Nanobody substitutions against 6-carboxy-5,6,7,8-tetrahydropterin synthase

The target, 6-carboxy-5,6,7,8-tetrahydropterin synthase from Pseudomonadota: MITLSKTFTIEAAHYLPERPNPHGHSYEVEVWVKGDENSDYVIGEAKFDQKASAVVSQLDHRVLNDVIPVPTTENIARWIWNNLESELSLFKVVVRRPTIKMACEYYGGNYGIRGYAFTQPK

The starting binder, a nanobody (VHH): EVQLVESGGGLVQPGGSLRLSCAASGGTSNSIVDGWFRQAPGKEREFVAAIIASLGRTAYADSVKGRFTISADNSKNTAYLQMNSLKPEDTAVYYCAKGNMVGWLDWGQGTLVTVSS

Predicted complex (target, then binder):
Amino acid sequence: MITLSKTFTIEAAHYLPERPNPHGHSYEVEVWVKGDENSDYVIGEAKFDQKASAVVSQLDHRVLNDVIPVPTTENIARWIWNNLESELSLFKVVVRRPTIKMACEYYGGNYGIRGYAFTQPK
Amino acid sequence: EVQLVESGGGLVQPGGSLRLSCAASGGTSNSIVDGWFRQAPGKEREFVAAIIASLGRTAYADSVKGRFTISADNSKNTAYLQMNSLKPEDTAVYYCAKGNMVGWLDWGQGTLVTVSS
């Protein structure tokens, strides 16, 4: 198995039930894709960037609660995974909080929830 | 095919109070989060409040903290938004929503709240 990754930076705010003072945070997002180890390329750079940025950018400069009901680092990673898995052969999604030196690595799995980027009611 | 119906909107004077209700009907829902959103004329819809009733946990946007209270009655499949100390800038169409931890799944059609003298 061979992997390729891209890193994105987003700025977002959130309100969490457990925390009295939710504020804006910088996040580093890594999207990791897997490929056939016998191939010269996992995926073309432009296609990878286009697909990954189209999803990750939906969280940038947002109040994350608009999209993710409980916007923990873990649920941000799950949301990104769920919205990319039909477009990319994902290995993992990593969401980092650099200011507190924490990260969540999500490898996919049976969470029992199918998360989509829902548009607002029309 | 869960349907959400808001009620309790109307015209109220500044400083007044309203209580919104969101009743769910029409099927089984896997939702565990109830939420309220609002959309003022010419603005994007914004998050107001959310509750995970089974855990007794709430979250509020800064603009409504201390004035609005979200609650839920799981036995009636109903969520509530108590709005106190209303201001003209609270004028909006209010929407309820139900979701899981990672996504909003179902939305109501909205109820108008007008805060005006």
């Amino acid at each position: 198995m061979i992997t390729l990754s891209k890193t994105f930076t987003i700025e977002a705010a959130h309100y969490l039930p457990e925390r009295p003072n939710p504020h804006g945070h910088s996040y580093e997002v890594e999207v990791w894709v897997k490929g056939d180890e016998n191939s010269d390329y996992v995926i073309g750079e432009a296609k990878f960037d286009q697909k990954a940025s189209a999803v990750v950018s939906q969280l940038d400069h947002r109040v994350l609660n608009d999209v993710i009901p409980v916007p923990t680092t873990e649920n941000i990673a799950r949301w990104i995974w769920n919205n990319l898995e039909s477009e990319l052969s994902l290995f993992k999604v990593v969401v980092r909080r650099p200011t507190i030196k924490m990260a969540c690595e999500y490898y996919g799995g049976n969470y029992g929830i199918r998360g989509y980027a829902f548009t607002q009611p029309k | 095919e869960v349907q959400l119906v808001e009620s309790g909107g109307g015209l109220v004077q500044p400083g007044g109070s309203l209580r919104l209700s969101c009743a769910a009907s029409g099927g089984t829902s896997n939702s565990i989060v109830d939420g309220w959103f609002r959309q003022a004329p010419g603005k994007e819809r914004e998050f107001v409040a959310a509750i995970i009733a089974s855990l007794g946990r709430t979250a509020y946007a800064d603009s409504v903290k201390g004035r609005f209270t979200i609650s839920a009655d799981n036995s009636k499949n109903t969520a509530y938004l108590q709005m106190n100390s209303l201001k003209p800038e609270d004028t909006a169409v209010y929407y309820c929503a139900k979701g899981n931890m990672v996504g909003w799944l179902d939305w109501g059609q909205g109820t108008l709240v007008t805060v005006s003298s």

The site on the target combines loop residues (Tyr15, Leu16, Pro17, Ile68, Pro69, Val70) with helical ones (Asn65, Asp66, Val67, Asn75, Arg78, Trp79, Asn82). The nanobody meets it with its framework and its three variable loops, CDR1, CDR2 and CDR3. Numbering runs sequentially along each chain and follows no antibody scheme.

Every structure and every shift in binding described here comes from computation, not experiment. Each trial alters the current lead, meaning the best design so far, and its substitutions carry forward only if they improve on it.

1. Does V33W compromise recognition of the target? Yes, predicted recognition is severely compromised. In the starting design, Val33 of CDR1 rests against the target's Pro69. With tryptophan there, the nanobody cannot be placed reliably on the target, which suggests that the space beside the proline is too small for a double ring. The starting design remains the current lead.

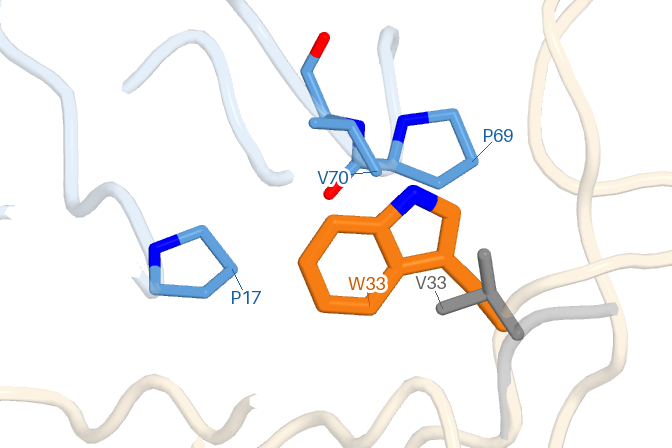
V33W is overlaid on the earlier pose near target Pro17, Pro69 and Val70, with the old side chain gray, the new one orange and the target's residues blue. Here and below, any dashes link polar atoms that lie close in one sampled model; the description keeps to bonds found in a majority of the models.

2. Is A59V positive, negative or null for affinity? Positive, according to the prediction. Ala59 of CDR2 touches the target's Tyr15, Leu16 and Pro17, and valine keeps the first two. Elsewhere, binder Val102 gains contact with target Trp79, while binder Arg57 stops leaning on target Glu18. Valine's extra methyl groups may fit this nonpolar patch more snugly. A59V is carried forward.

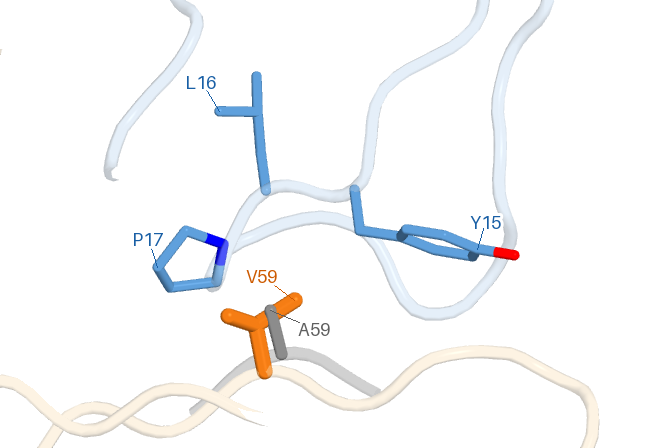
A59V is shown beside target Tyr15, Leu16 and Pro17.

3. If V59W/W104V were made, would you call the result a stronger or weaker binder? Much weaker, as modelled. In the current lead, Val59 lies against target Tyr15 and Leu16, while Trp104 of CDR3 covers target Val67 and Pro69 and hydrogen-bonds to the backbone of Asn65. The variant has no dependable binding arrangement. Crowding at 59, loss of the ring at 104 or both could be responsible, and neither substitution is kept.

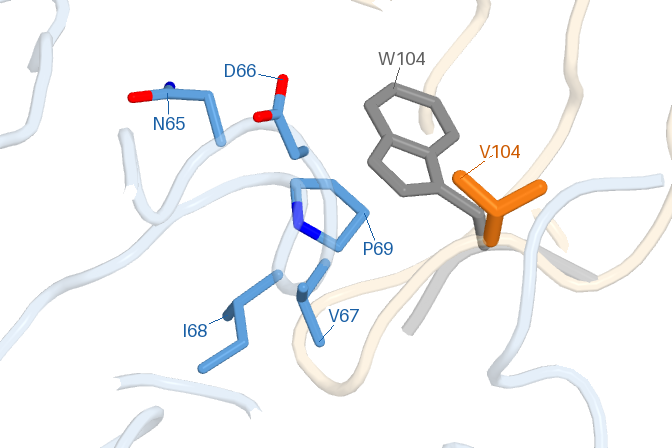
W104V is overlaid on the earlier pose along target residues Asn65 to Pro69.

4. Does M101D affect how the binder binds the target? It seems to: predicted binding weakens. Met101 of CDR3 touches target Val70, and their backbones share a hydrogen bond. Aspartate keeps both interactions and adds hydrogen bonds to target Tyr111 and, through its backbone, Asn75, although binder Val102 loses target Trp79. The added bonds may not repay the cost of stripping water from a charged group. Met101 stays.

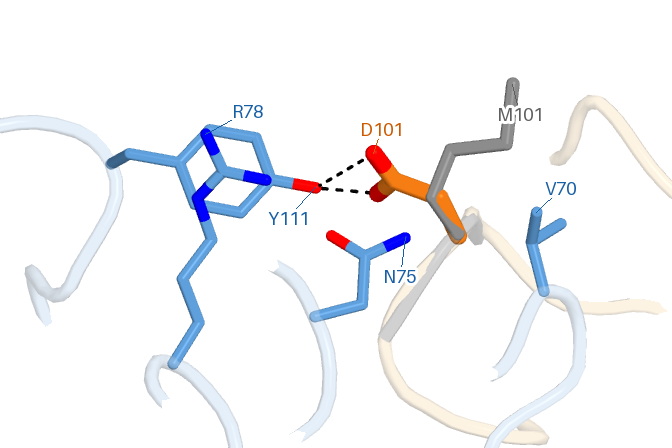
M101D is shown with target Val70, Asn75, Arg78 and Tyr111.

5. Will the target be bound less tightly after I52S/W104L? Yes, far less tightly, the prediction says. Ile52 of CDR2 only grazes target Val70, whereas binder Trp104 engages target Asn65, Val67 and Pro69. No trustworthy complex emerges for the variant. Leucine cannot supply tryptophan's side-chain hydrogen bond, making position 104 the likelier cause, though the pair does not isolate it. Both substitutions are dropped.

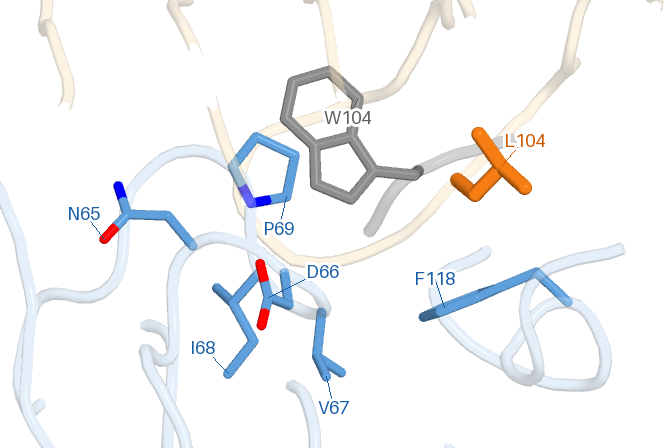
W104L is overlaid on the earlier pose near target Asn65, Asp66, Val67 and Pro69.

6. Were the binder to carry G103P, how would it fare relative to the current lead? It is expected to fare far worse. Gly103 of CDR3 brushes target Val67, Pro69 and Gly115. Proline still skims the first two, but the nanobody shifts on the target, and binder Asp62 loses target Pro22. Proline's ring restricts the backbone and may force an unsuitable loop shape. The current lead stands.

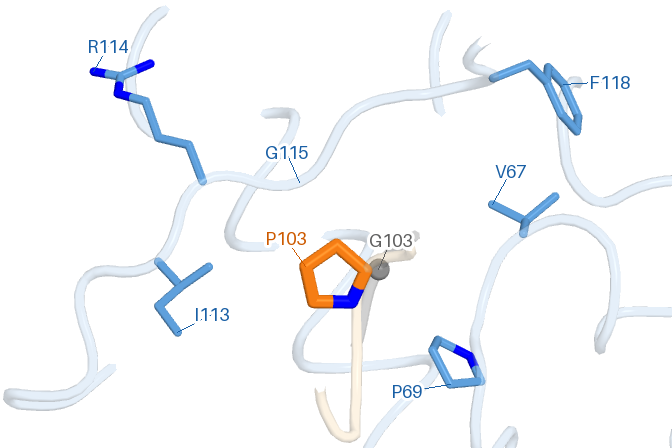
G103P is shown near target Val67, Pro69 and Gly115.

7. Does V102L/L105D compromise recognition of the target? Yes, modelled recognition suffers. Val102 of CDR3 nestles among target Asn75, Arg78, Trp79 and Tyr111, and leucine retains only the first two. Binder Trp104 also loses target Val67, though binder Val59 and Asp62 gain target Pro17 and Tyr15, respectively. Position 105 has no lasting target contact in either form. Leucine may fit less well, but an indirect effect of the new charge is also possible. Neither is kept.

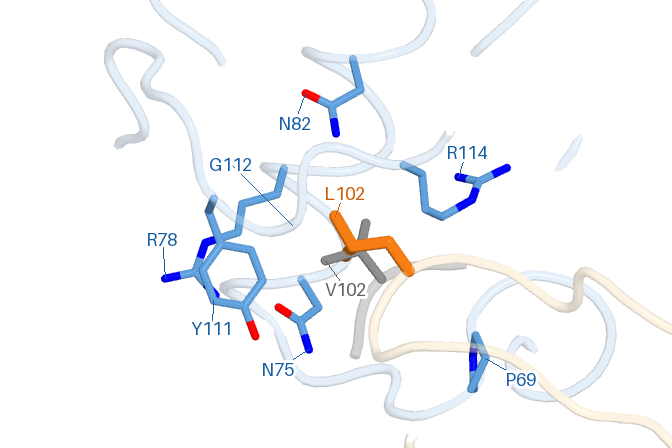
V102L is shown among target Asn75, Arg78, Asn82 and Tyr111.

8. Would you rate R57Y as positive, negative or null for affinity? Positive, by the computation. In this comparison, Arg57 of CDR2 touches target Pro17 and forms a salt bridge with target Glu18. Tyrosine gives up the bridge but spans target Pro17 and Val70, and binder Asp62 gains target Tyr15. A ring joining two nonpolar surfaces appears to be worth more here than the charge pair. R57Y joins A59V in the current lead.

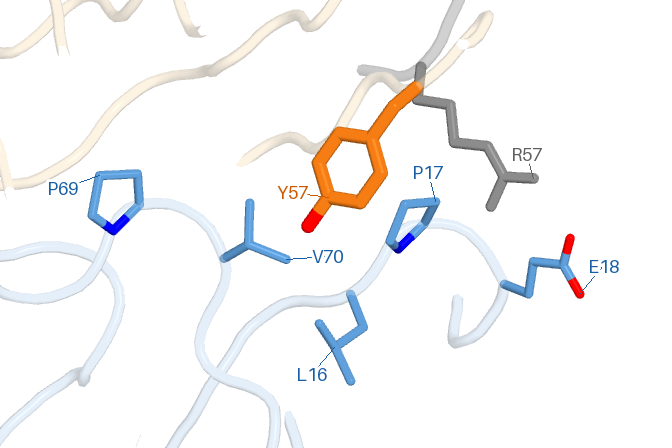
R57Y is shown with target Pro17, Glu18 and Val70.

9. If M101D were made in this new lead, would the result be a stronger or weaker binder? Much weaker, as predicted. Binder Met101 lies against target Val70 and Tyr111. Aspartate preserves the backbone bond to Val70 and the Tyr111 contact, and adds hydrogen bonds to target Asn75 and Tyr111, but no longer presses against Val70. Again, polar bonds seem a poor exchange for a nonpolar side chain. The substitution is discarded.

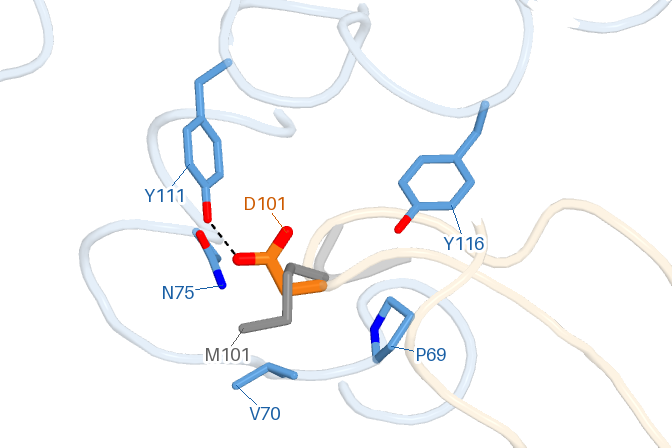
M101D is shown beside target Pro69, Val70, Asn75 and Tyr111.

10. Does V59P/V102S affect how the target is bound? It seems to: computed binding weakens sharply. Proline at binder position 59 keeps target Tyr15 but trades Leu16 for Pro17. Serine at 102 keeps target Asn75 and loses Arg78 and Tyr111, while binder Tyr57 gains a hydrogen bond to the backbone of target Pro69. Thinner packing at 102 or backbone strain at 59 could explain the decline. The current lead keeps both valines.

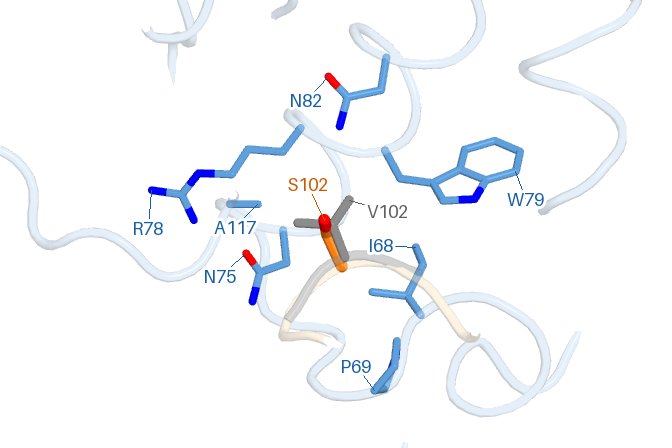
V102S is shown near target Asn75, Arg78, Trp79 and Asn82.

11. Will the target be bound less tightly after L105I? No, about equally tightly in the prediction. Neither leucine nor isoleucine at this CDR3 position makes a persistent contact with the target, so exchanging these similar side chains probably leaves the interface undisturbed. With nothing gained, Leu105 stays.

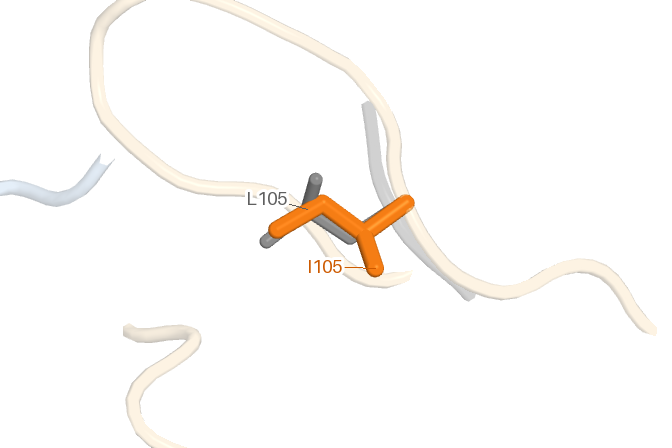
L105I is shown with no target residue near enough to be drawn.

12. Were the binder to carry Y57I, how would it compare with the current lead? Far worse, as modelled. Binder Tyr57 reaches both Pro17 and Val70 of the target, whereas isoleucine reaches only Pro17. Binder Val59 also picks up Pro17, without rescuing the result. Nonpolar character alone seems insufficient at 57, where tyrosine's length and flat ring probably matter. Tyr57 is retained.

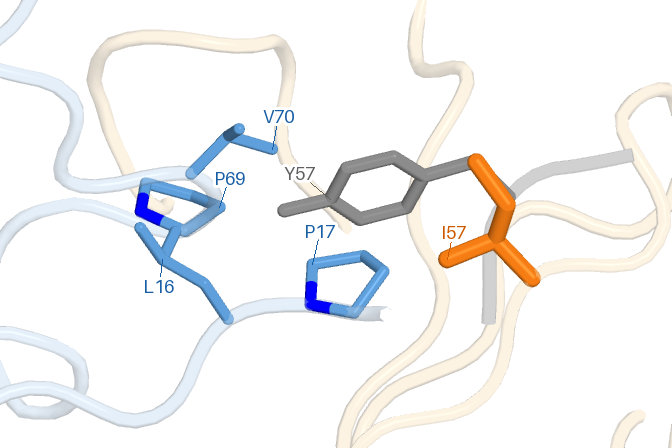
Y57I is shown with target Leu16, Pro17, Pro69 and Val70.

13. Does V102F compromise recognition of the target? Yes, predicted recognition declines. Binder Val102 contacts target Asn75, Arg78 and Tyr111, while phenylalanine contacts Arg78 and Asn82. Binder Val59 gains target Pro17, but binder Met101 loses its backbone hydrogen bond with target Val70. The bulky ring may push this stretch of CDR3 out of position. Val102 stays.

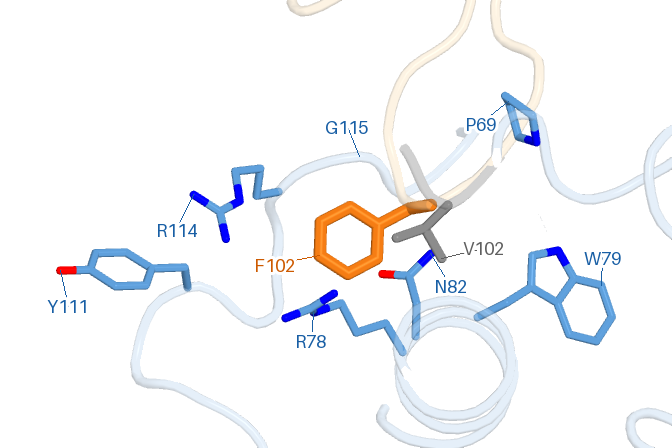
V102F is shown among target Arg78, Trp79, Asn82 and Tyr111.

14. Is N100D/G103T positive, negative or null for affinity? Positive, as computed. In CDR3, Asn100 lightly touches target Pro69, Gly112 and Tyr116, and aspartate retains only the touch on Pro69. Threonine at 103 keeps glycine's glancing contacts with target Val67 and Pro69 and adds one with Trp79. Such faint contacts do not explain the gain. A steadier loop is possible, but neither substitution can be credited alone. Both enter the current lead.

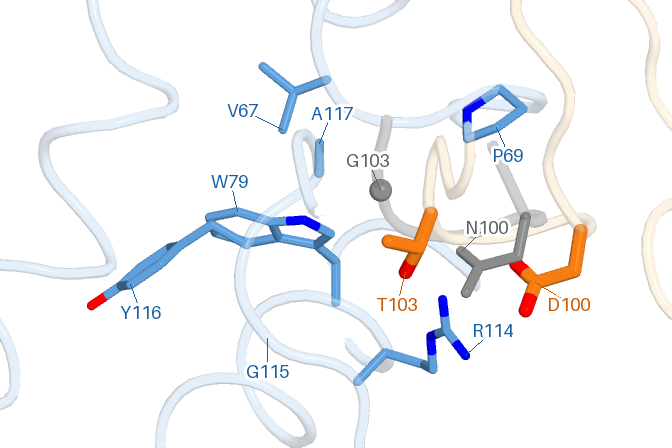
N100D/G103T is shown near target Val67, Pro69, Trp79 and Tyr116.

15. If M101D/L105I were made, would you expect a stronger or weaker binder? Weaker, by the prediction. Aspartate at 101 keeps methionine's contact and backbone bond with target Val70 and adds hydrogen bonds to target Asn75. Position 105 still makes no regular contact. Since L105I alone is neutral in trial 11 and M101D alone is harmful in trials 4 and 9, aspartate is the probable cause. Neither is kept.

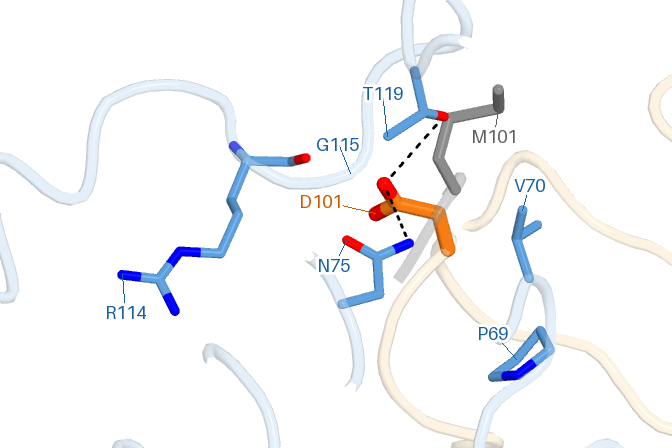
M101D is shown with target Pro69, Val70 and Asn75.

16. Does L55R affect how the binder binds the target? It doesn't appear to, as predicted binding is about the same. This CDR2 position has no sustained contact with the target as either leucine or arginine, so the new charge can probably remain in water. The current lead is unchanged.

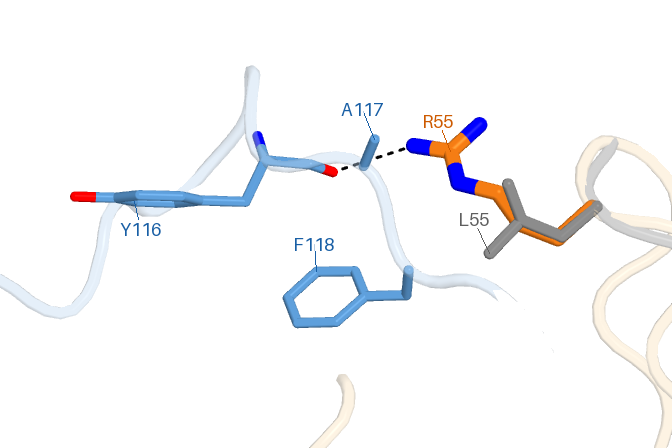
L55R is shown near target Tyr116, Ala117 and Phe118, with the old binder overlaid on the new pose.

17. Will the target be bound less tightly after V102L/W104V? Yes, it is expected to be bound far less tightly. In the current lead, Val102 sits against target Asn75, Arg78 and Trp79, and Trp104 engages target Asn65, Val67 and Pro69. With both replaced, the nanobody's placement becomes uncertain. Leu102 still allows a defined complex in trial 7, which points toward the loss of Trp104 without proving it. The pair is dropped.

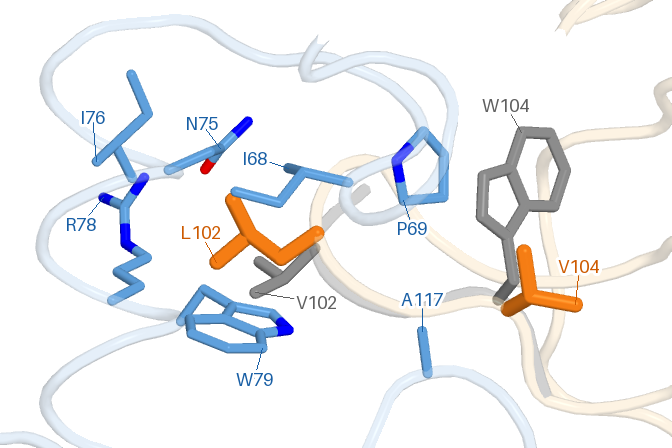
V102L/W104V is overlaid on the earlier pose near target Pro69, Asn75, Arg78 and Trp79.

The best design overall carries R57Y/A59V/N100D/G103T. It is predicted to bind far better than the starting nanobody, and its interface is modelled with confidence.

Its sequence: EVQLVESGGGLVQPGGSLRLSCAASGGTSNSIVDGWFRQAPGKEREFVAAIIASLGYTVYADSVKGRFTISADNSKNTAYLQMNSLKPEDTAVYYCAKGDMVTWLDWGQGTLVTVSS

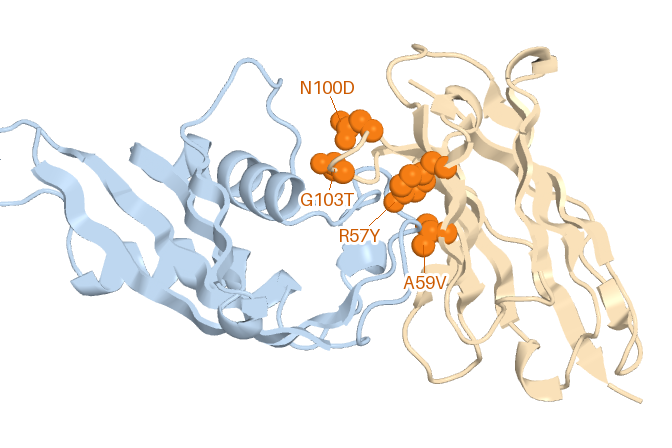
The whole final complex shows the target in pale blue and the binder in pale orange, with the side chains changed by R57Y/A59V/N100D/G103T as orange spheres.

Against this target, the predictions favor closely fitted nonpolar and aromatic side chains, supported by hydrogen bonds to the target's backbone. In CDR2, they favor tyrosine at 57 to span target Pro17 and Val70, and a compact valine at 59 against target Tyr15 and Leu16. In CDR1, the small Val33 suits target Pro69. The framework contributes too, though no trial varies it: binder Phe37 and Phe47 meet target Asp66, and binder Phe47, Ala61 and Asp62 gather at target Tyr15.

In CDR3, the predictions favor uncharged Met101 with its backbone bond to target Val70, and valine at 102 against target Asn75, Arg78 and Trp79. Binder Trp104, which covers target Val67 and Pro69 and bonds to Asn65, looks important, although it is only ever replaced alongside another residue. Binder Asp100 and Thr103 are favored as a pair, while L55R and L105I make little difference.

The predictions argue against bulky rings at binder positions 33 and 102, isoleucine at 57, aspartate at 101, proline at 103 and, more tentatively, smaller aliphatic side chains at 104. At this site, extra hydrogen bonds appear to count for less than keeping nonpolar surfaces well matched.